# Shaping a Nanobody Against a DUF1823 Domain, Edit by Edit

The target is a DUF1823 domain-containing protein from Cyanophyceae, and the binder is a nanobody of 122 residues.

Target sequence: MNCSEIPLQYPSLTWPLSRALLIQILEDRLSDRFVAELIWERLGYQPCADSATAWSAGPQTPQLWRDAFPTAPAVIAQRPAAVQLTRSIAKEHKQLLKQQLDFAGYRIDELYPRRTRRATAVNWLLAWLAQRGDALLAEGPLPQPLDPPLDPVKGHPGDPIVE

Starting nanobody: QVQLQESGGGLVQAGGSLRLSCAASGNISSIVLRGWYRQAPGKEREFVAGIFLAGATKYADSVKGRFTISRDNAKNTVYLQMNSLKPEDTAVYYCAVFVPKDWDSKDGETYWGQGTQVTVSS

Folding the sequences together gives this model.
């Protein structure tokens, strides 16, 4: 190696994606906030210095996201953010849920906005990997899963109201 | 309510290392940020390090590069690895967790541990 140094260690950016993790999201074992954080980090949002909970657009955040959402949005609960997330998935990646997770879809009588938006979030994460040329690992670190929520339409305790 | 149990403080020589632990129990599903504050004699309590649900971290400038926050999700425990300790790091270290009223809100409850003394001798 002739140049100046060994490349810097890649910092641990976010929770590593795995098939097991994405399945937990589809099974509603993780909060809407957890799912939002996975997306916020990959969109380049950064925690605010003066807030315990808020994140703001960072230098790597795409311009459309920075302009529409200078503060990181509730991508499951807020309809405008859910729509922008859906539209940001490239056409060639819209079937990755089926292709990579064997996800056949939910039954029509089990659909409601929170559920479909969480599935879109998983597809977006798969698209993010695909755009980078990264493989989806079968296993990886997992959070302690939550019990399924008592009211799946409303979500886990502390999740915001879905609009 | 959330209960916090801290451990790992003590006396160490400058340049040494310590690892603090904080286990959380009770109604922990709504915690969005876990972390550490410290308070030196005669000073106000200050933020040291925090970790969010999906692993994003933030650090006070004074500890960046020397301290590392991490977690063990199975034990609901966060750790603070403190390396290259200086006499200026001497303080009572408090584990803290934040439960927001709404996830966008600055409103919420901070739950505190009892604190653990860290003393760095010169």
């Amino acid at each position: 190696m002739n140049c100046s140094e060994i490349p810097l260690q890649y910092p641990s950016l976010t929770w590593p994606l795995s098939r097991a993790l994405l399945i937990q999201i589809l099974e509603d074992r993780l909060s809407d906030r957890f799912v939002a954080e996975l997306i916020w980090e990959r969109l380049g949002y950064q925690p605010c210095a003066d807030s315990a909970t808020a994140w703001s657009a960072g230098p790597q955040t795409p311009q459309l996201w920075r302009d529409a959402f200078p503060t990181a949005p509730a991508v499951i609960a807020q309809r405008p953010a859910a729509v922008q997330l859906t539209r940001s998935i490239a056409k060639e990646h819209k079937q990755l849920l089926k292709q990579q997770l064997d996800f056949a879809g939910y039954r029509i009588d089990e659909l409601y906005p929170r559920r479909t938006r969480r599935a879109t979030a998983v597809n977006w994460l798969l698209a993010w990997l695909a755009q980078r040329g990264d493989a989806l690992l079968a296993e990886g670190p997992l959070p302690q899963p939550l019990d399924p929520p008592l009211d799946p339409v409303k979500g886990h305790p502390g999740d915001p109201i879905v609009e | 309510q959330v209960q916090l149990q801290e451990s790992g403080g003590g006396l160490v020589q400058a340049g040494g290392s310590l690892r603090l632990s904080c286990a959380a129990s009770g109604n922990i599903s709504s915690i969005v940020l876990r972390g550490w504050y410290r308070q030196a004699p005669g000073k106000e309590r200050e933020f040291v390090a925090g970790i969010f649900l999906a692993g994003a971290t933030k650090y006070a400038d004074s500890v960046k590069g020397r301290f590392t926050i991490s977690r063990d999700n199975a034990k609901n425990t966060v750790y603070l690895q403190m390396n290259s300790l200086k006499p200026e790091d001497t303080a009572v270290y408090y584990c803290a967790v934040f439960v927001p009223k709404d996830w966008d809100s600055k409103d919420g409850e901070t739950y505190w541990g009892q604190g653990t003394q860290v003393t760095v001798s010169s």

The structures and outcomes here are all computed, not measured, so "helpful" and "harmful" describe predicted binding. Residues are numbered sequentially along each chain.

## CDR1 beside the target's 52–53 loop

The first variant makes a single edit in CDR1, L33V, and it is predicted to be helpful. In the starting design, the binder's L33 rests its side chain against the target's A52, a small residue in a loop. Valine is also nonpolar but shorter, and in the model it sits against the neighboring target residue T53 instead. One plausible reading is that the smaller side chain suits this tight spot better while keeping its greasy character. V33 becomes part of the working design.

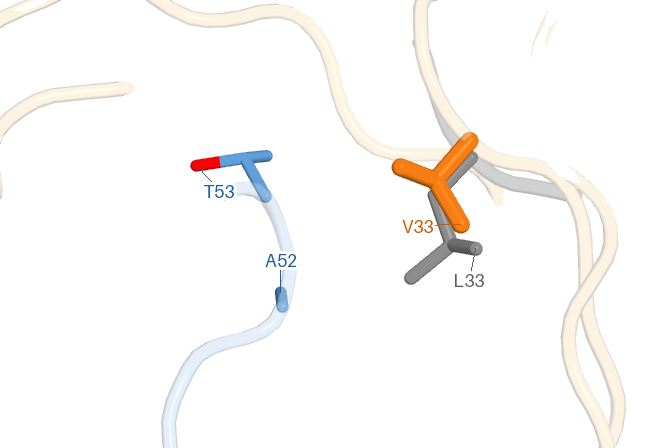
Close-up of the L33V edit, with the old side chain in gray, the new one in orange, and the target's A52 and T53 in blue. These views use one predicted model apiece and draw its polar contacts as dashes; the text follows the consensus of the predictions, so the two can differ.

The next variant pairs two edits, S30Y in CDR1 and D104R in CDR3. The pair is predicted to be harmful, so the working design keeps S30 and D104. The binder's S30 lies only at the margin of the target's P157 and G158, and tyrosine there gains real contact with P157. At the other site, D104 has a hydrogen bond to the target's Q78, while R104 finds no lasting partner on the target. The lost hydrogen bond may outweigh the new tyrosine contact, but with both edits made at once, neither can be blamed alone.

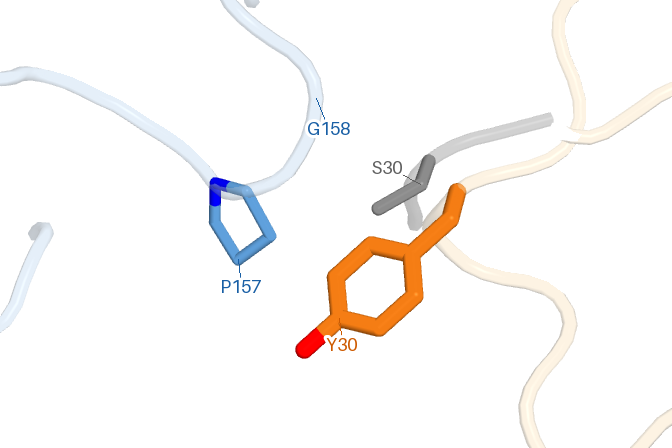
Close-up of the S30Y edit, with the target's P157 and G158.

## CDR2 along the target's 33–41 helix

G55L places a large nonpolar side chain in CDR2, where the working design has none. This variant is predicted to be strongly harmful, and G55 stays. The glycine comes close to the target's L13 and W15 without making much of either. Leucine does press against both, and nearby the binder's L53, N73 and P100 pick up contacts with the target's E37, W15 and T53 respectively. The one listed loss is the contact between the binder's A54 and the target's F34. That is a small loss beside several gains, so the contacts do not explain the size of the predicted drop.

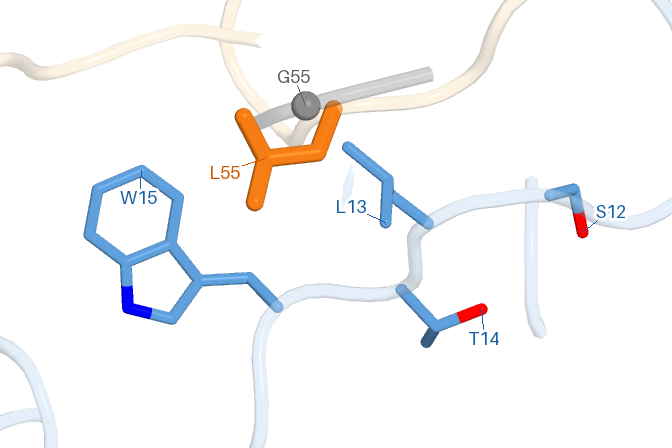
Close-up of the G55L edit, with the target's S12, L13, T14 and W15.

Two CDR2 edits come together in the next variant, F52M and A54G. The result is predicted to be strongly harmful, and neither edit is kept. In the working design, F52 lies against the target's E37, P47, T53 and W55. A54 touches F34, E37 and L38 along the helix, and its backbone forms a hydrogen bond to E37. For the variant, the model does not settle on a trustworthy placement, so the new contacts of M52 and G54 are unknown. Methionine lacks phenylalanine's aromatic ring and glycine lacks alanine's methyl group, so either loss could contribute; this variant cannot separate them.

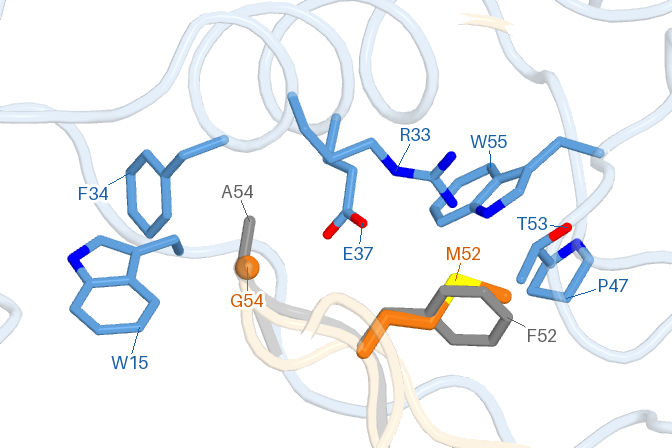
Close-up of the F52M and A54G edits, with the variant laid onto the earlier design's pose and the target's W15, R33, F34, E37, P47, T53 and W55 drawn.

## CDR3 and the target's 50–53 loop

K106D swaps a positive side chain for a shorter, negative one in CDR3, and it is predicted to be helpful. The binder's K106 has no lasting contact with the target. D106 has several: its side chain hydrogen-bonds to the target's S51 and to the backbone of A52, and it also rests against S51. Elsewhere, the binder's R71 and N73 now touch the target's W15, and P100 touches T53, while V33 gives up its contact with T53. A likely reason for the gain is that a small acidic group can hydrogen-bond with this polar stretch of loop. The working design now carries D106 alongside V33.

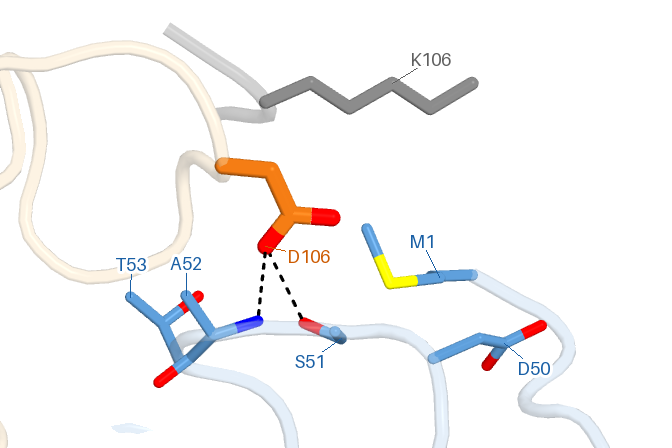
Close-up of the K106D edit, with the target's M1, D50, S51, A52 and T53.

The same position is then changed again, this time to a large aromatic residue: D106W. This is predicted to be strongly harmful, and D106 remains. Tryptophan does not lack contacts, since it lies against the target's M1, W40, T53, A54 and T71. What disappears is the set of hydrogen bonds that D106 makes to S51 and the backbone of A52. Other parts of the interface change too: the binder's A54, N73 and F98 lose contacts with the target's L38, W15 and A52, although V33 regains T53. The inference is that broad nonpolar contact does not make up for the lost polar pairing here.

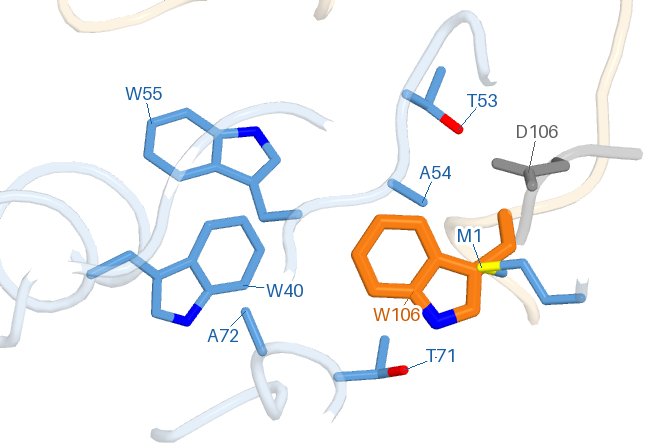
Close-up of the D106W edit, with the old binder laid onto the new pose and the target's M1, W40, T53, A54, W55, T71 and A72 drawn.

V99I is a conservative edit in CDR3, adding one carbon to a nonpolar side chain. It is predicted to be harmless, with no clear change in either direction, and the working design keeps V99. Neither valine nor isoleucine at this position has a lasting contact with the target. With nothing on the target to gain or lose, a neutral result is unsurprising.

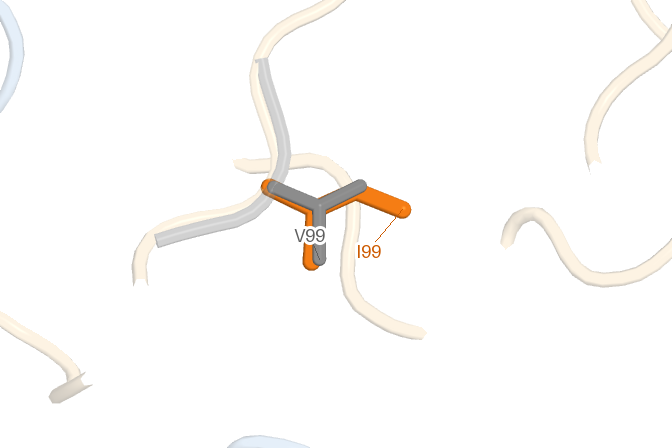
Close-up of the V99I edit, where no target residue is close enough to be drawn.

The next variant combines A54R in CDR2 with S105D in CDR3. Together they are predicted to be strongly harmful, and both are left out. Before the change, A54 nestles against the target's F34, E37 and L38 and makes a backbone hydrogen bond to E37, while S105 makes a backbone hydrogen bond to T53. The model gives no reliable placement for the variant, so it cannot show what R54 or D105 would touch. Arginine is far larger than alanine and may not fit against the helix, but the share owed to S105D remains unknown.

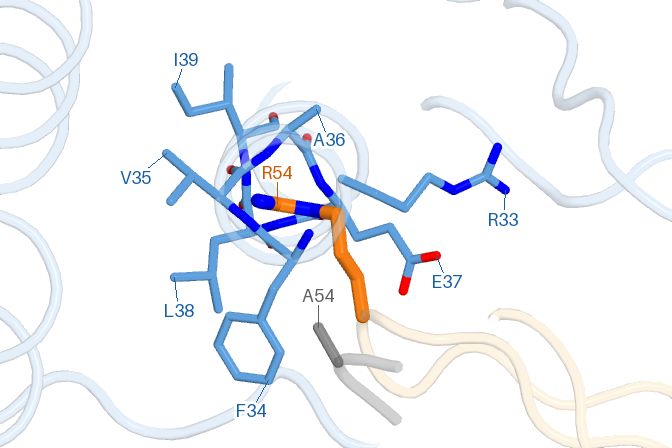
Close-up of the A54R edit, with the variant laid onto the earlier design's pose and the target's R33, F34, V35, A36, E37, L38 and I39 drawn.

Another two-site variant joins V33L in CDR1, which restores the starting residue, with W103E in CDR3. The combination is predicted to be harmful, so V33 and W103 stay. V33 only grazes the target's A52, and L33 makes firmer contact with it. W103 has much more to lose: its side chain lies against the target's W40, P73, A74 and P160, and its backbone hydrogen-bonds to R33. E103 is left touching only I161. The binder's F98 and P100 also lose contacts with A52 and T53, and D104 loses its backbone hydrogen bond to T53, though D102 gains a hydrogen bond to the backbone of G158. A charged residue is a poor substitute for an aromatic one on a largely nonpolar surface, which may explain the result, but V33L was changed at the same time.

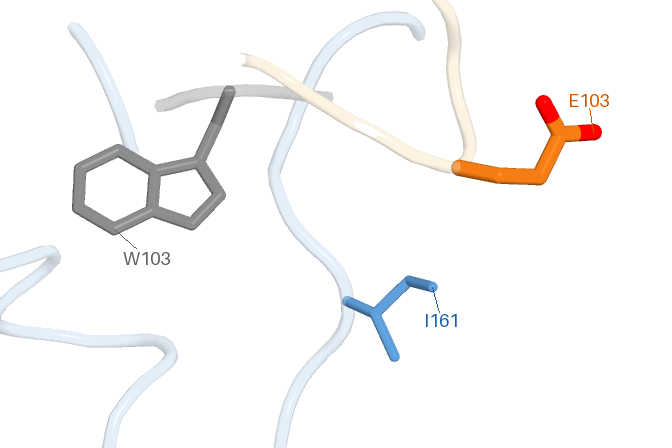
Close-up of the W103E edit, with the old binder laid onto the new pose and the target's I161 drawn.

## CDR2 between the helix and the 47–55 strands

F52R changes the CDR2 phenylalanine on its own, and is predicted to be strongly harmful. The working design keeps F52, which sits against the target's E37, P47, T53 and W55. R52 is far from idle: it touches P47 and A52, and its side chain hydrogen-bonds to the backbone of C48, S51 and A52. The binder's S29 and N76 gain contacts as well. Yet L53 loses its backbone hydrogen bond to E37, and A54 loses its contacts with F34 and L38. New polar links apparently do not replace what an aromatic, nonpolar side chain provides here.

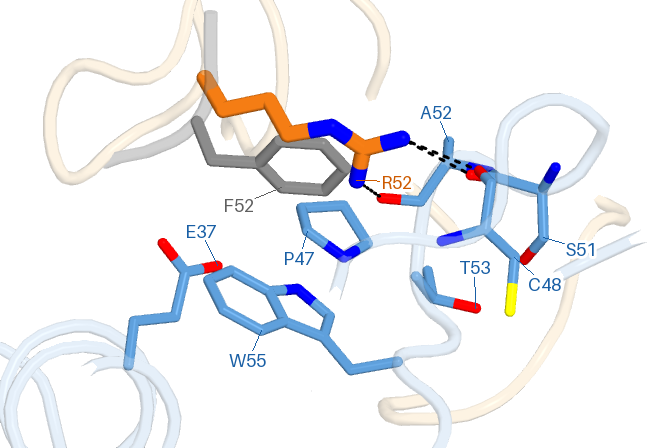
Close-up of the F52R edit, with the target's E37, P47, C48, S51, A52, T53 and W55.

F52T tries a small, partly polar side chain at the same place. It too is predicted to be strongly harmful, and F52 is retained. Phenylalanine's contacts with the target's E37, P47, T53 and W55 are the ones at stake, but the model is too unsure of the variant's placement to show what T52 does instead. Threonine is much smaller and has no ring, so it probably cannot cover the same nonpolar surface.

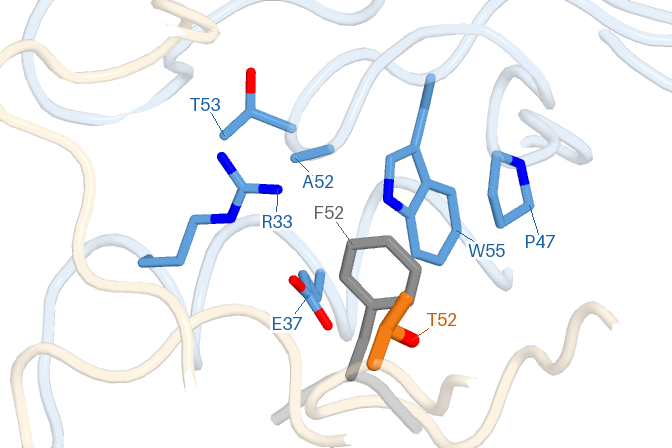
Close-up of the F52T edit, with the target's R33, E37, P47, A52, T53 and W55.

One residue along, L53I exchanges leucine for an isomer of the same size and the same nonpolar nature. The variant is predicted to be harmful, though not drastically, so L53 stays. Leucine touches the target's R33 and F34, and its backbone hydrogen-bonds to E37. Isoleucine keeps all of this and adds side-chain contact with E37. The contacts therefore give no reason for the decline. Isoleucine is branched closer to the backbone, which may suit this spot less well, but that remains a guess.

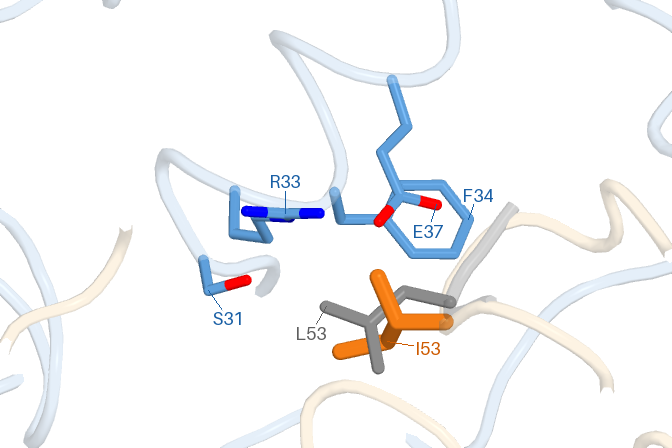
Close-up of the L53I edit, with the target's S31, R33, F34 and E37.

K58V removes a positive charge near the end of CDR2, and is predicted to be strongly harmful. The binder's K58 remains in the working design. Its side chain lies along the target's P47 and A49 and hydrogen-bonds to the backbone of C48 and S51. Valine still touches P47 and A49 but cannot form those hydrogen bonds. The whole pose also shifts: A54, N73 and P100 lose contacts with the target's L38, W15 and T53, while F47 and W103 gain contacts with A49 and I161. The simplest inference is that lysine's polar end matters here, not just its nonpolar stem.

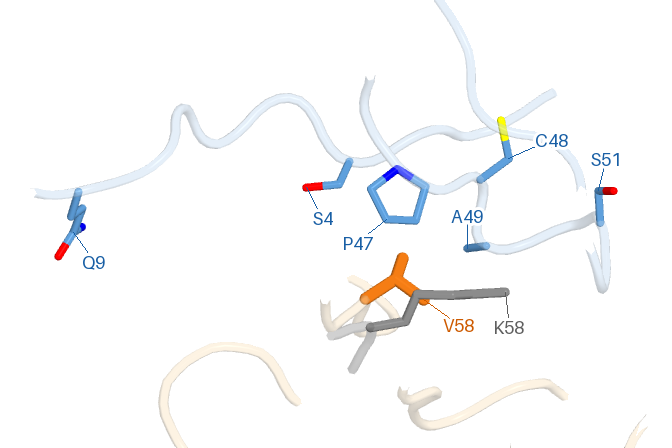
Close-up of the K58V edit, with the target's S4, Q9, P47, C48, A49 and S51.

## CDR1 and CDR3 around the edges of the site

This variant pairs S29R in CDR1 with F98Y in CDR3, and the two together are predicted to be harmful. S29 and F98 are kept. S29 sits at the fringe of the target's L146 and P157, and R29 does little better, just reaching L146 and D147. Y98 keeps the contacts F98 has with A52 and T53. Elsewhere, V33 gains contact with T53 and D104 gains a hydrogen bond to Q78, but A54 loses L38, and both R71 and N73 lose W15. Those losses may account for the decline, but the contacts do not show which edit brings them about.

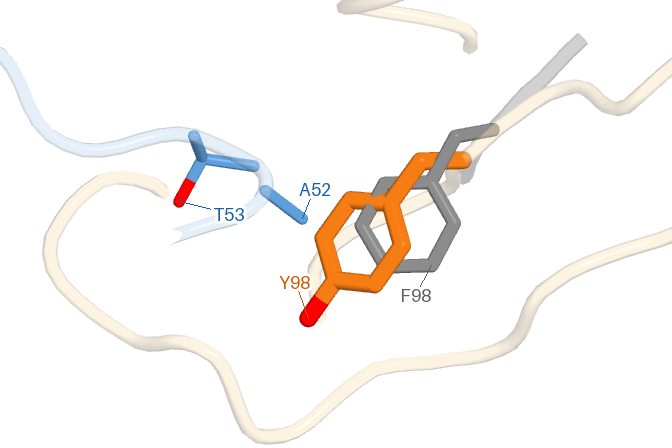
Close-up of the F98Y edit, with the target's A52 and T53.

D106V returns to the CDR3 aspartate and replaces it with a compact nonpolar residue. The outcome is predicted to be strongly harmful, and D106 is kept. Its side-chain hydrogen bonds to the target's S51 and the backbone of A52 vanish, and V106 merely skims S51. The backbone hydrogen bonds from W103 to R33 and from D104 to T53 are lost as well, while V33 gains contact with T53. Valine has no polar group to offer the loop, which fits the prediction.

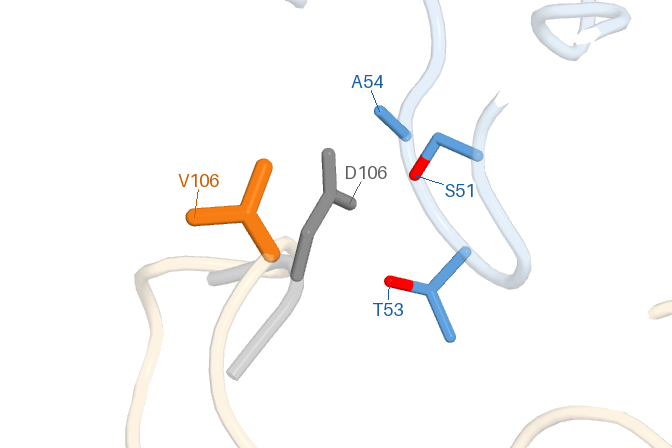
Close-up of the D106V edit, with the old binder laid onto the new pose and the target's S51, T53 and A54 drawn.

K58Y puts an aromatic ring where CDR2 has its lysine. It is predicted to be strongly harmful, so K58 stays. Tyrosine keeps contact with the target's A49 but loses P47, along with the hydrogen bonds to the backbone of C48 and S51. Although tyrosine has a polar hydroxyl group, in the model it does not restore those bonds. Lysine's long, flexible, charged side chain seems better suited to this position.

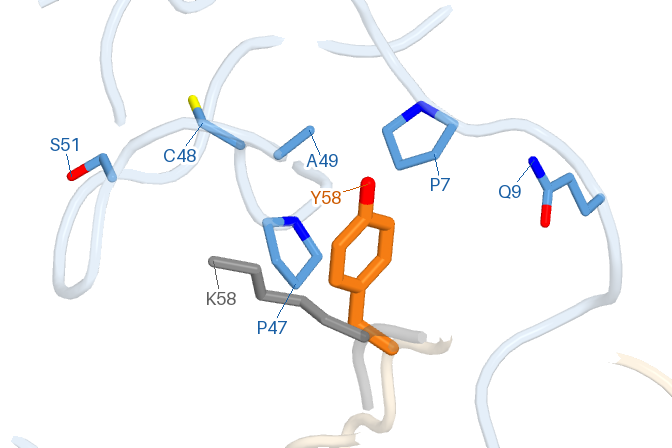
Close-up of the K58Y edit, with the target's P7, Q9, P47, C48, A49 and S51.

A pair of neighboring CDR1 edits, S29Y and S30G, is predicted to be helpful. S29 only skirts the target's L146 and P157. Y29 lies firmly against both, and its side chain hydrogen-bonds to the backbone of D147. S30 gives up something in exchange: its side chain hydrogen-bonds to the backbone of P157, whereas G30 has no side chain and stays only loosely near that residue. In CDR2, A54 gains contact with the target's W15. Tyrosine can offer both an aromatic face and a polar group, a likely source of the gain, though the contribution of S30G is not isolated. Both edits join the working design.

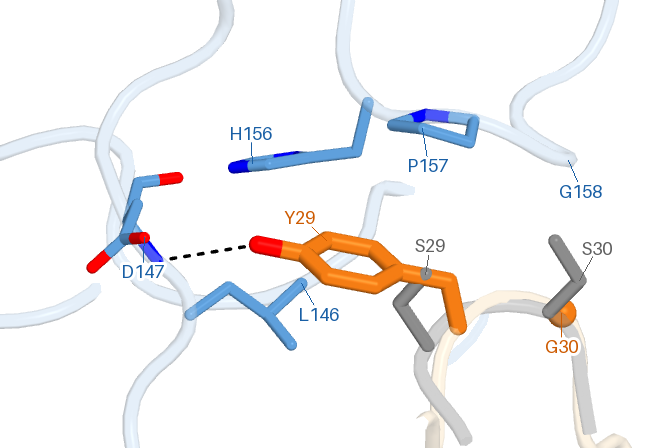
Close-up of the S29Y and S30G edits, with the target's L146, D147, H156, P157 and G158.

## The assembled interface

The best design overall carries S29Y, S30G, L33V and K106D, and is predicted to be far better than the starting nanobody.

Final nanobody: QVQLQESGGGLVQAGGSLRLSCAASGNIYGIVVRGWYRQAPGKEREFVAGIFLAGATKYADSVKGRFTISRDNAKNTVYLQMNSLKPEDTAVYYCAVFVPKDWDSDDGETYWGQGTQVTVSS

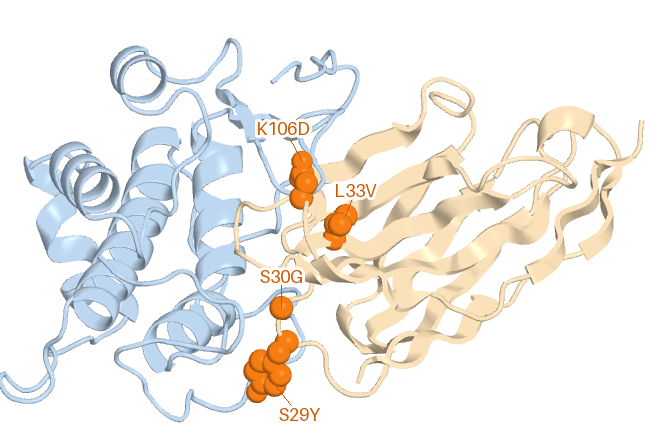
The whole final complex, with the target in pale blue, the binder in pale orange, and the side chains that differ from the start shown as orange spheres.

## What this target wants from a binder

The predictions favor a nonpolar CDR2 centered on F52, which meets the target's E37, P47 and W55. Arginine and threonine each fare much worse there, and so does methionine when paired with A54G, so a large aromatic side chain looks like the safe choice. Beside it, L53 and A54 follow the target's helix. Leucine is favored over isoleucine at 53, for reasons the contacts do not show. Small alanine is the best residue seen at 54, although both of its replacements were tested alongside other edits. Leucine at 55 is best avoided.

Two positions call for polar side chains. K58 reaches the backbone of the target's C48 and S51, and neither valine nor tyrosine replaces it. D106 bonds with S51 and the backbone of A52; lysine, tryptophan and valine are all predicted to be worse there, even when tryptophan makes plenty of contact.

In CDR3, W103 covers the target's W40, A74 and P160, and the predictions lean toward keeping it aromatic, with the caution that W103E came with a second edit. In CDR1, valine at 33 is favored over leucine when tested alone. Tyrosine at 29, paired with glycine at 30, suits the edge formed by L146, D147 and P157, while arginine at 29 did poorly in company with F98Y.

The broader lesson is to match chemistry to place: nonpolar side chains along the helix and its neighboring strands, and well-placed polar ones at the 48–52 loop. Adding contacts is not enough by itself, because several variants gain them and are still predicted to bind less well.